# Side-chain changes in a minibinder against a DUF2237 protein

The target is a bacterial DUF2237 domain-containing protein.

Target sequence: MELCMQLNVIGEPLEPCCLDPVTGWMRNGFCDMYEDDVGMHHVCVQVSAEFLEFSKENGNDLTTANEHFPGLKPGDKWCLCTARWMQAFNQDMAPKIFIKSTSIEVLNYIPLPILQQMACDV

Starting binder sequence: QLSKEEKRKIVKELLKEELGIAVVIMTEEEADKFAEKAAKKLKKKGIDFDKDTIKEIIKEIKKNMH

Here is the predicted structure of the unmutated complex.
């Protein structure tokens, strides 16, 4: 397991989210924080067919590949924009998250109990 | 005058300052209003940065948000 210098939402070293497809703002496999990342791509999720359809219907098509984005299939993991996770959660469509791979920066927006409710790794 | 990169940096800073993470789900109508306000604010600082150019930069910034 590679370690990142940043912390996850439970105060432990941030774990990688996914290397295939490779994710993260810097495409390093981690949902780590960068000052230039306005979208705050910090929530490590596992997408489902239902979530992918929801996201597409709500203006964030995650299924179509382009030169900067690989396109996702059900079961894939991804560093999702924090606001997009919140949007889905508010409509009971939030995907499961990996607590150990989700940046501590998310706690500025989402309480830990809510993240734990949707966790699939703890 | 301002380079494309300097313009992009200015818009990113204004988005972070005014909206934070809400920029991700900002509608086109909200972007239009934001761009209008930003253009006026920048003009008061002596920076001539038109609304339509600001809107296009916002669109570019949001294109890579997933």
């Amino acid at each position: 397991m590679e370690l990142c210098m940043q912390l996850n939402v439970i105060g432990e070293p941030l774990e990688p989210c996914c290397l295939d497809p490779v994710t993260g703002w810097m495409r390093n496999g981690f949902c780590d924080m960068y000052e230039d990342d306005v979208g705050m791509h910090h929530v490590c999720v596992q997408v489902s067919a239902e979530f992918l359809e929801f996201s597409k219907e709500n203006g964030n098509d995650l299924t179509t590949a382009n030169e900067h984005f690989p396109g996702l299939k059900p079961g894939d993991k991804w560093c999702l924009c924090t606001a997009r996770w919140m949007q889905a959660f508010n409509q009971d469509m939030a995907p499961k998250i990996f607590i150990k791979s989700t940046s501590i920066e998310v706690l500025n927006y989402i309480p830990l109990p809510i993240l734990q409710q949707m966790a699939c790794d703890v | 005058q301002l380079s494309k990169e300097e313009k992009r940096k200015i818009v990113k800073e204004l988005l972070k300052e005014e909206l934070g993470i809400a920029v991700v789900i900002m509608t086109e109508e909200e972007a239009d209003k934001f761009a209008e306000k930003a253009a006026k604010k920048l003009k008061k600082k002596g920076i001539d940065f038109d609304k339509d150019t600001i809107k296009e930069i916002i669109k570019e910034i949001k294109k890579n948000m997933h």

All structures here are computed, and every effect on binding is judged from those models rather than measured.

## 1. V23H+N64Y

In the starting binder, V23 on helix 2 rests against target V38, while N64 on helix 4 only grazes target W25, H41 and H68. Changing both is predicted to strengthen binding, and this mutant becomes the incumbent, the design to build on and compare against.

H23 keeps the V38 contact and adds a hydrogen bond to that residue's backbone. Y64 lies against the rings of W25 and H68, and its backbone bonds to H41. Either the polar anchor or the aromatic contact could explain the gain, and this mutant cannot separate them.

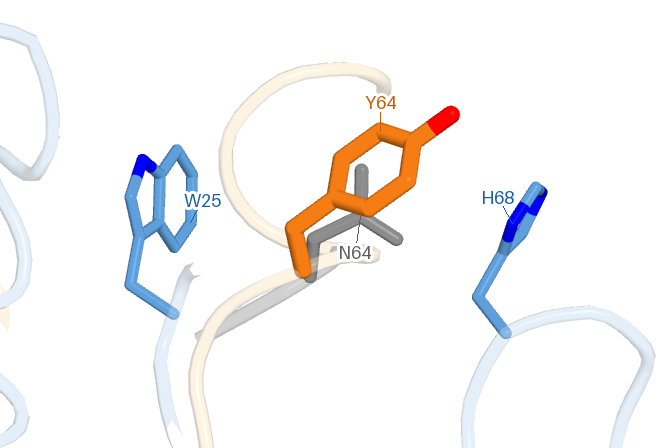
N64Y beside target W25 and H68, with the old side chain in gray, the new one in orange and target residues in blue. In every panel, a dashed line is a polar contact in that particular model; the text goes by what most predictions agree on, which may be fewer bonds.

## 2. I61Y

Binder I61, on helix 4, makes only glancing contact with target V38. Tyrosine here is disfavored by the calculation, so the incumbent stands.

Y61 sits more fully against V38, but binder K16 loses its contact there, and binder K12 shifts its hydrogen bond from the backbone of target D36 to that of E35. The large ring may crowd neighbors that were already well placed.

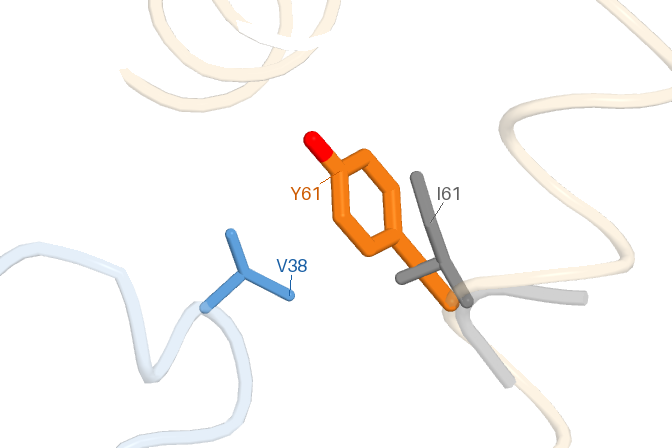
I61Y next to target V38.

## 3. I21V+I25M

Both changes fall on binder helix 2, where I21 touches target M40, T82, A83 and Y109, and I25 touches A83 and R84. Predicted binding is weaker, and neither change is kept.

The shorter V21 retains M40 and Y109 but lets go of T82 and A83, while M25 reaches the same partners as isoleucine did. Lost packing at position 21 is a plausible cause, although methionine's flexibility could also carry a cost.

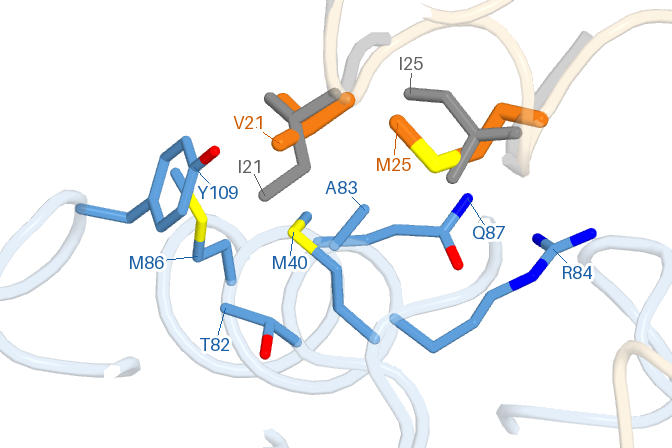
I21V+I25M among target M40, T82, A83, R84 and Y109.

## 4. K12R+I61V

Binder K12, on helix 1, hydrogen-bonds to the backbone of target D36 and leans on V38, which binder I61 just brushes. The pair of changes is predicted to diminish binding and is dropped.

R12 still meets V38 but lacks the bond to D36, and V61 remains a marginal contact. Binder K16 also comes away from V38. The missing hydrogen bond may matter, but this mutant alone cannot assign the loss to either change.

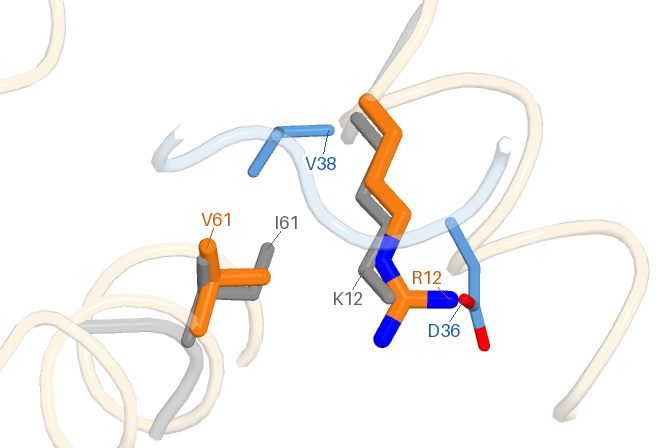
K12R+I61V near target D36 and V38.

## 5. K12R

Here arginine alone replaces the binder lysine that bonds to target D36 and touches V38. The change is predicted to weaken binding, so K12 stays.

Again the V38 contact survives and the D36 bond disappears. Both side chains are positive, so charge is evidently not enough. Lysine's compact amino group probably reaches the backbone carbonyl in a way that arginine's broad, flat tip does not.

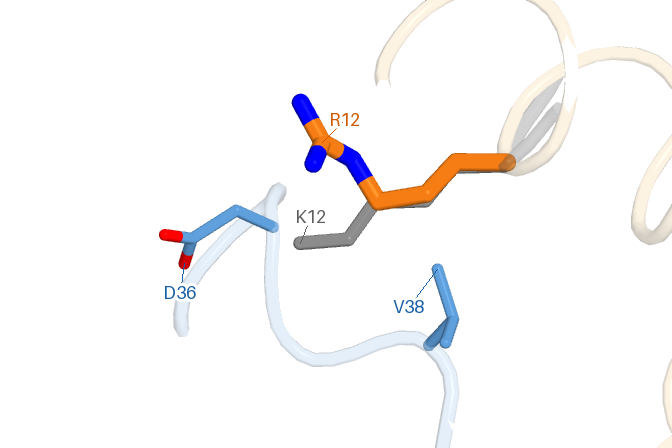
K12R with target D36 and V38.

## 6. I25L

Binder I25 lies against A83 and R84 on a target helix. Its isomer leucine is favored by the calculation and joins the incumbent.

L25 holds both contacts and extends to target Q87, a turn farther along that helix. Leucine branches farther from the backbone than isoleucine and generally suits helices better, and either property may help. At the binder's tail, the H66 backbone also trades a hydrogen bond with target N60 for one with W78.

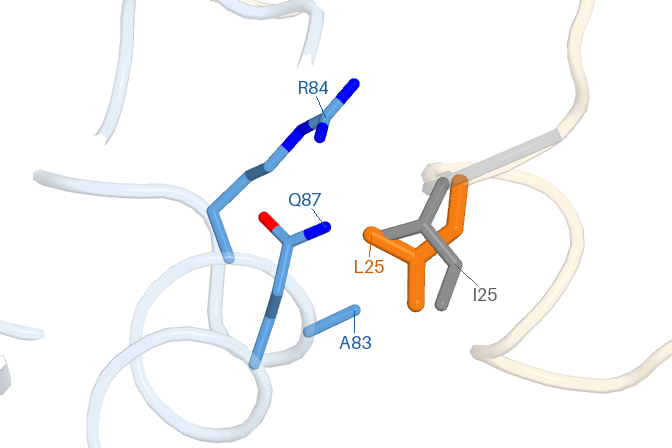
I25L against target A83, R84 and Q87.

## 7. L25Y

Tyrosine now takes the place of binder L25, which spans target A83, R84 and Q87. The change is predicted to be severely damaging, and leucine is retained.

The modelling cannot place Y25 reliably, so there are no new contacts to interpret. One possibility is that a long, rigid ring does not fit where the two helices meet.

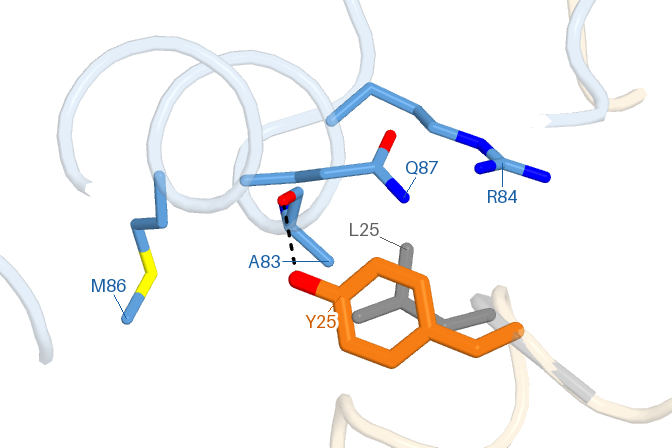
L25Y near target A83, R84, M86 and Q87.

## 8. H66Y

The binder's C-terminal H66 touches target L62 and F69, while its backbone hydrogen-bonds to target H41 and W78. Tyrosine is predicted to be tolerated, with binding about the same, and the incumbent keeps histidine.

Y66 preserves the contacts with L62, F69 and H41 but not the bond to W78. The two rings seem to do much the same job here, and the W78 bond appears dispensable.

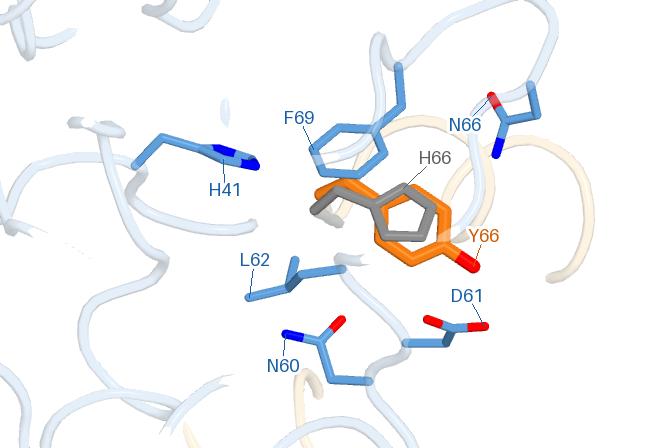
H66Y with target H41, L62 and F69.

## 9. K12L

This mutant puts leucine in place of binder K12, the partner of target V38 and of the D36 backbone. Predicted binding is much weaker, and the change is discarded.

L12 still touches V38, but a hydrocarbon side chain cannot donate a hydrogen bond. It also removes a positive charge beside an acidic target loop. That additional loss may explain why leucine is costlier than arginine was.

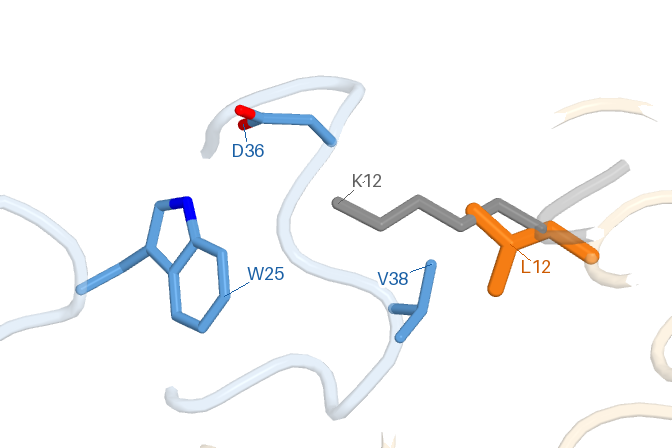
K12L near target W25, D36 and V38.

## 10. H23G+L25I

Binder H23 contacts target V38 and bonds to its backbone, and binder L25 covers target A83, R84 and Q87. The calculation strongly disfavors this pair of changes, leaving the incumbent intact.

G23 has no lasting contact with the target, and I25 no longer reaches Q87. The return to isoleucine undoes the gain of mutant 6. Glycine probably adds to the damage by removing an anchor and loosening helix 2.

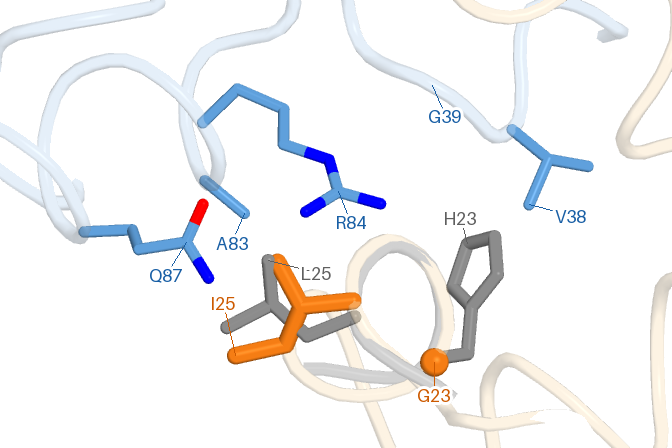
H23G+L25I with target V38, G39, A83, R84 and Q87.

## 11. H23F

Phenylalanine replaces binder H23, whose ring both touches target V38 and hydrogen-bonds to its backbone. The swap is predicted to weaken binding and is not adopted.

F23 stays against V38 but has no ring nitrogen to make the bond. Next door, binder V24 loses contact with target G39 and A83. This suggests that histidine supplies a specific polar interaction that aromatic bulk cannot replace.

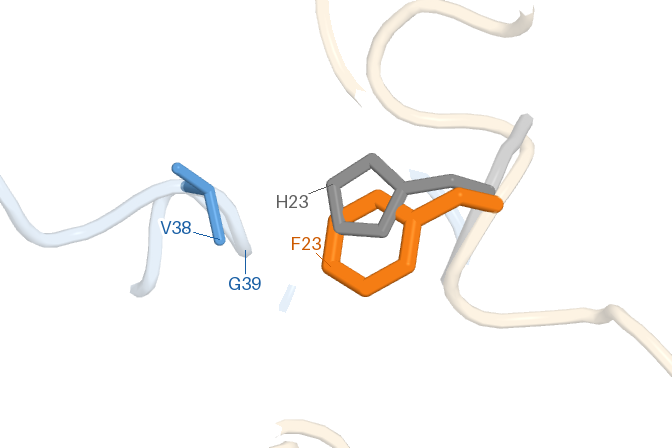
H23F beside target V38 and G39.

## 12. H66P

Proline is substituted for binder H66, which rests on target L62 and F69 and bonds through its backbone to H41 and W78. The change is predicted to boost binding, making this mutant the incumbent.

P66 keeps F69 and the H41 bond while giving up L62 and W78, and the backbone of binder M65 now bonds to target H41 as well. Proline restricts its own backbone and that of the preceding residue, so it may hold the tail in a shape that suits H41.

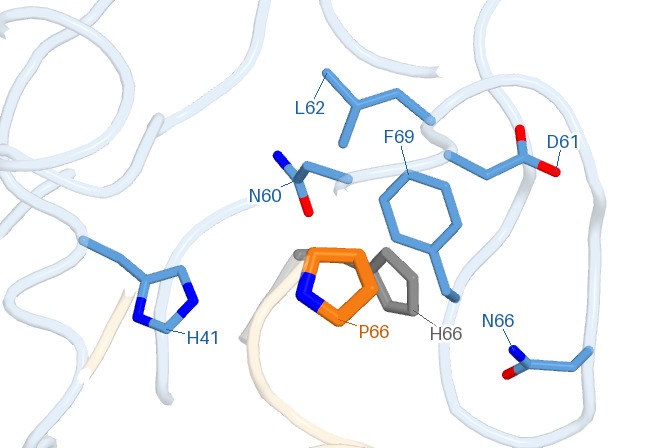
H66P among target H41, N60, L62 and F69.

## 13. H23M

Methionine is tried in place of binder H23, which engages target V38 by packing and by a hydrogen bond. It is predicted to diminish binding sharply, so histidine remains.

M23 touches V38 without bonding to its backbone, and binder V24 loses target A83. New contacts from binder K16 and M65 do not compensate. As with phenylalanine, the missing bond is a likely cause, though the contacts do not explain why methionine's penalty is larger.

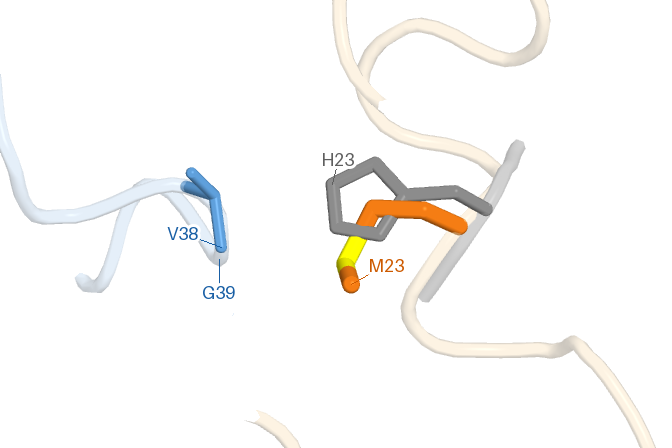
H23M next to target V38 and G39.

## 14. K16Q+I61T

Binder K16, on helix 1, lies against target V38, and binder I61 skims the same residue. Together the changes are predicted to be highly damaging, and both are set aside.

Q16 leaves V38 and only grazes target Y109, while T61 stays at the fringe. Losing lysine's packing and charge near the acidic loop could be responsible. So could threonine, which is more polar than isoleucine and may support helix 4 less well.

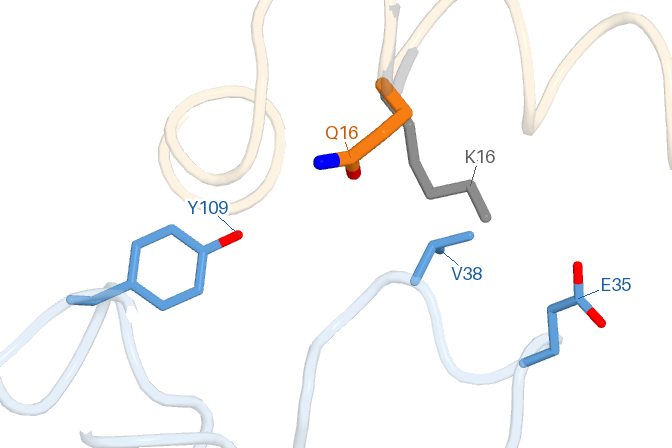
K16Q with target E35, V38 and Y109.

## 15. K16R+P66H

In the incumbent, K16 touches target V38, and P66 touches target F69 while bonding through its backbone to H41. The mutant is disfavored by the calculation and is not carried forward.

R16 keeps V38 and gains a hydrogen bond to the backbone of target E35. H66 recovers target L62 and W78, but binder M65 loses its bond to H41. Reversing the gain of mutant 12 could account for the result, so arginine's own effect remains uncertain.

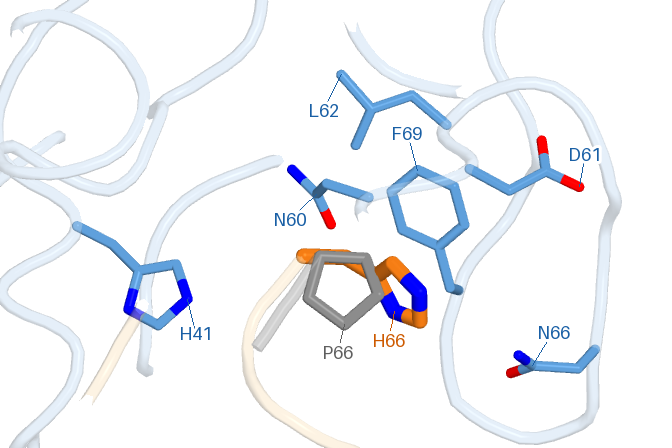
P66H near target H41, N60, L62 and F69.

## 16. I21V

Binder I21 nestles among target M40, T82, A83 and Y109. Shortening it to valine, this time as the only change, gives weaker predicted binding, and isoleucine stays.

V21 loses T82 while retaining the other partners. Isoleucine's extra carbon apparently helps fill this largely nonpolar patch, which supports the suspicion that valine contributed to the loss in mutant 3.

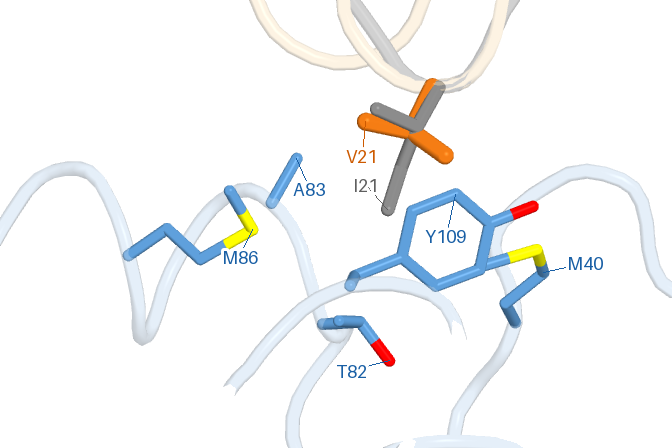
I21V among target M40, T82, A83, M86 and Y109.

## 17. K16H+Y64N

Binder K16 leans on target V38, while Y64 lies against target W25 and H68 and bonds through its backbone to H41. The two changes are predicted to weaken binding greatly, and the incumbent holds.

H16 exchanges V38 for a faint contact with target Y109. N64 keeps W25 but loses H68 and H41, and the adjacent binder residue K63 also parts from H68. Two separate regions of the interface suffer, so the cost cannot be pinned on either change.

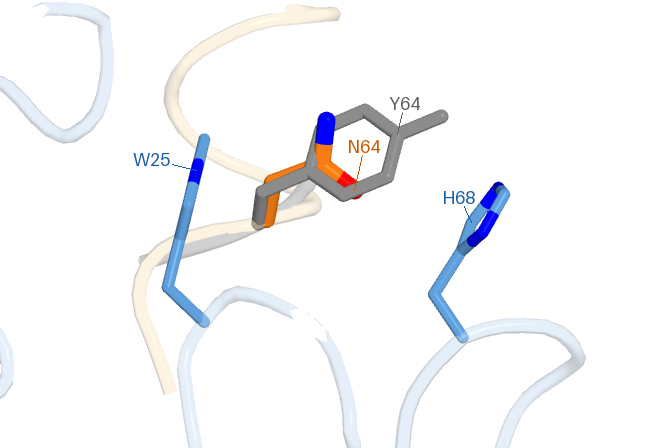
Y64N beside target W25 and H68.

## 18. I21W+K63R

Binder I21 occupies the patch formed by target M40, T82, A83 and Y109, and K63, on helix 4, touches target H68. Predicted binding is far weaker for this mutant, which is discarded.

W21 reaches target M86 but loses T82. R63 keeps H68, and binder Y64 even gains a hydrogen bond to it. These contacts alone do not explain so large a drop. Tryptophan may be too bulky for the patch, although a contribution from arginine cannot be excluded.

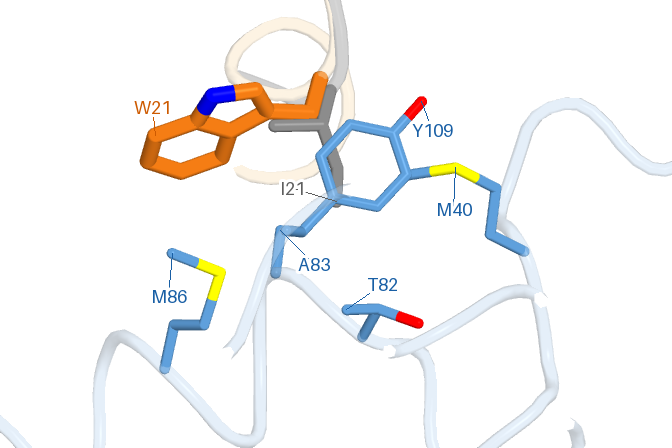
I21W with target M40, T82, A83, M86 and Y109.

## 19. Y64E

Glutamate replaces binder Y64, whose ring meets target W25 and H68 and whose backbone bonds to H41. The change is predicted to diminish binding, so tyrosine is kept.

E64 makes only light contact with target W25, R27 and H68, and its bond to H41 is gone. Binder K63 again loses H68. A small charged group is probably a poor substitute for a broad ring on this aromatic surface, even with the positive R27 nearby.

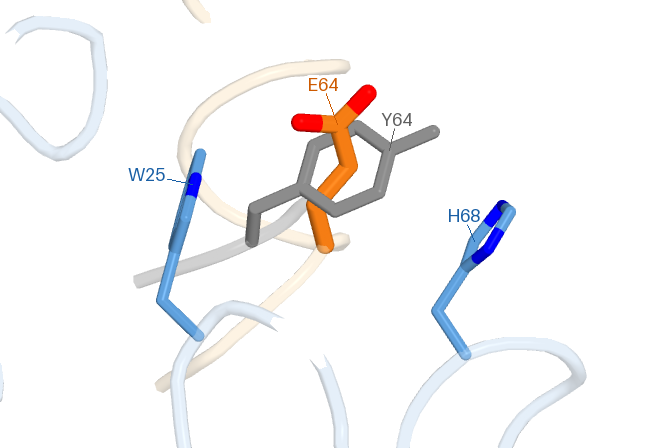
Y64E next to target W25 and H68.

## The final design

The best design overall is mutant 12, which carries V23H+I25L+N64Y+H66P. Its predicted binding is much stronger than that of the starting binder, and its interface is modelled with confidence.

Final binder sequence: QLSKEEKRKIVKELLKEELGIAHVLMTEEEADKFAEKAAKKLKKKGIDFDKDTIKEIIKEIKKYMP

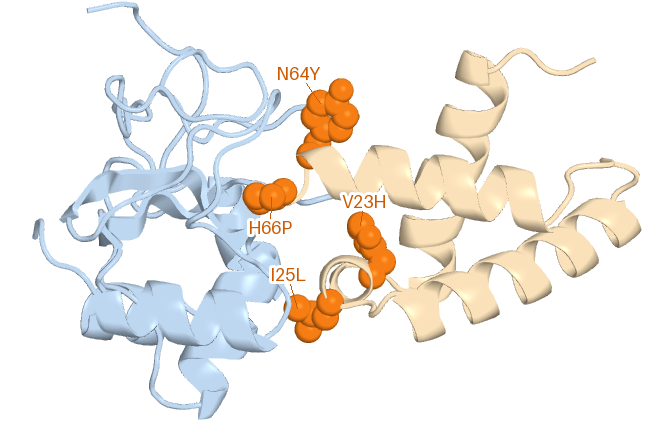
The final complex, with the target in pale blue, the binder in pale orange and the side chains that differ from the start as orange spheres.

## What this target wants from a binder

Along the target loop from E35 to G39, the predictions favor side chains that combine packing on V38 with a hydrogen bond to the backbone. Binder K12 does this through D36, and binder H23 through V38 itself. Replacements that keep only the packing are disfavored: arginine or leucine at 12, and phenylalanine or methionine at 23. Binder K16 also touches V38 and seems worth keeping, though it is only ever changed alongside another residue.

Against the target helix from T82 to Q87, the models prefer medium-sized aliphatic side chains: isoleucine at binder position 21 and leucine at 25, with the unchanged V24 between them. Shape appears to matter closely, since valine at 21 and isoleucine at 25 both fall short.

At the binder's C-terminus, the calculation favors tyrosine at 64 against target W25 and H68, and proline at 66, with the backbone of residues 64 to 66 bonding to target H41.

The predictions argue against large rings at binder positions 25 and 61, and probably 21, against glutamate at 64, and against giving up a hydrogen bond from position 12 or 23 for nonpolar contact alone.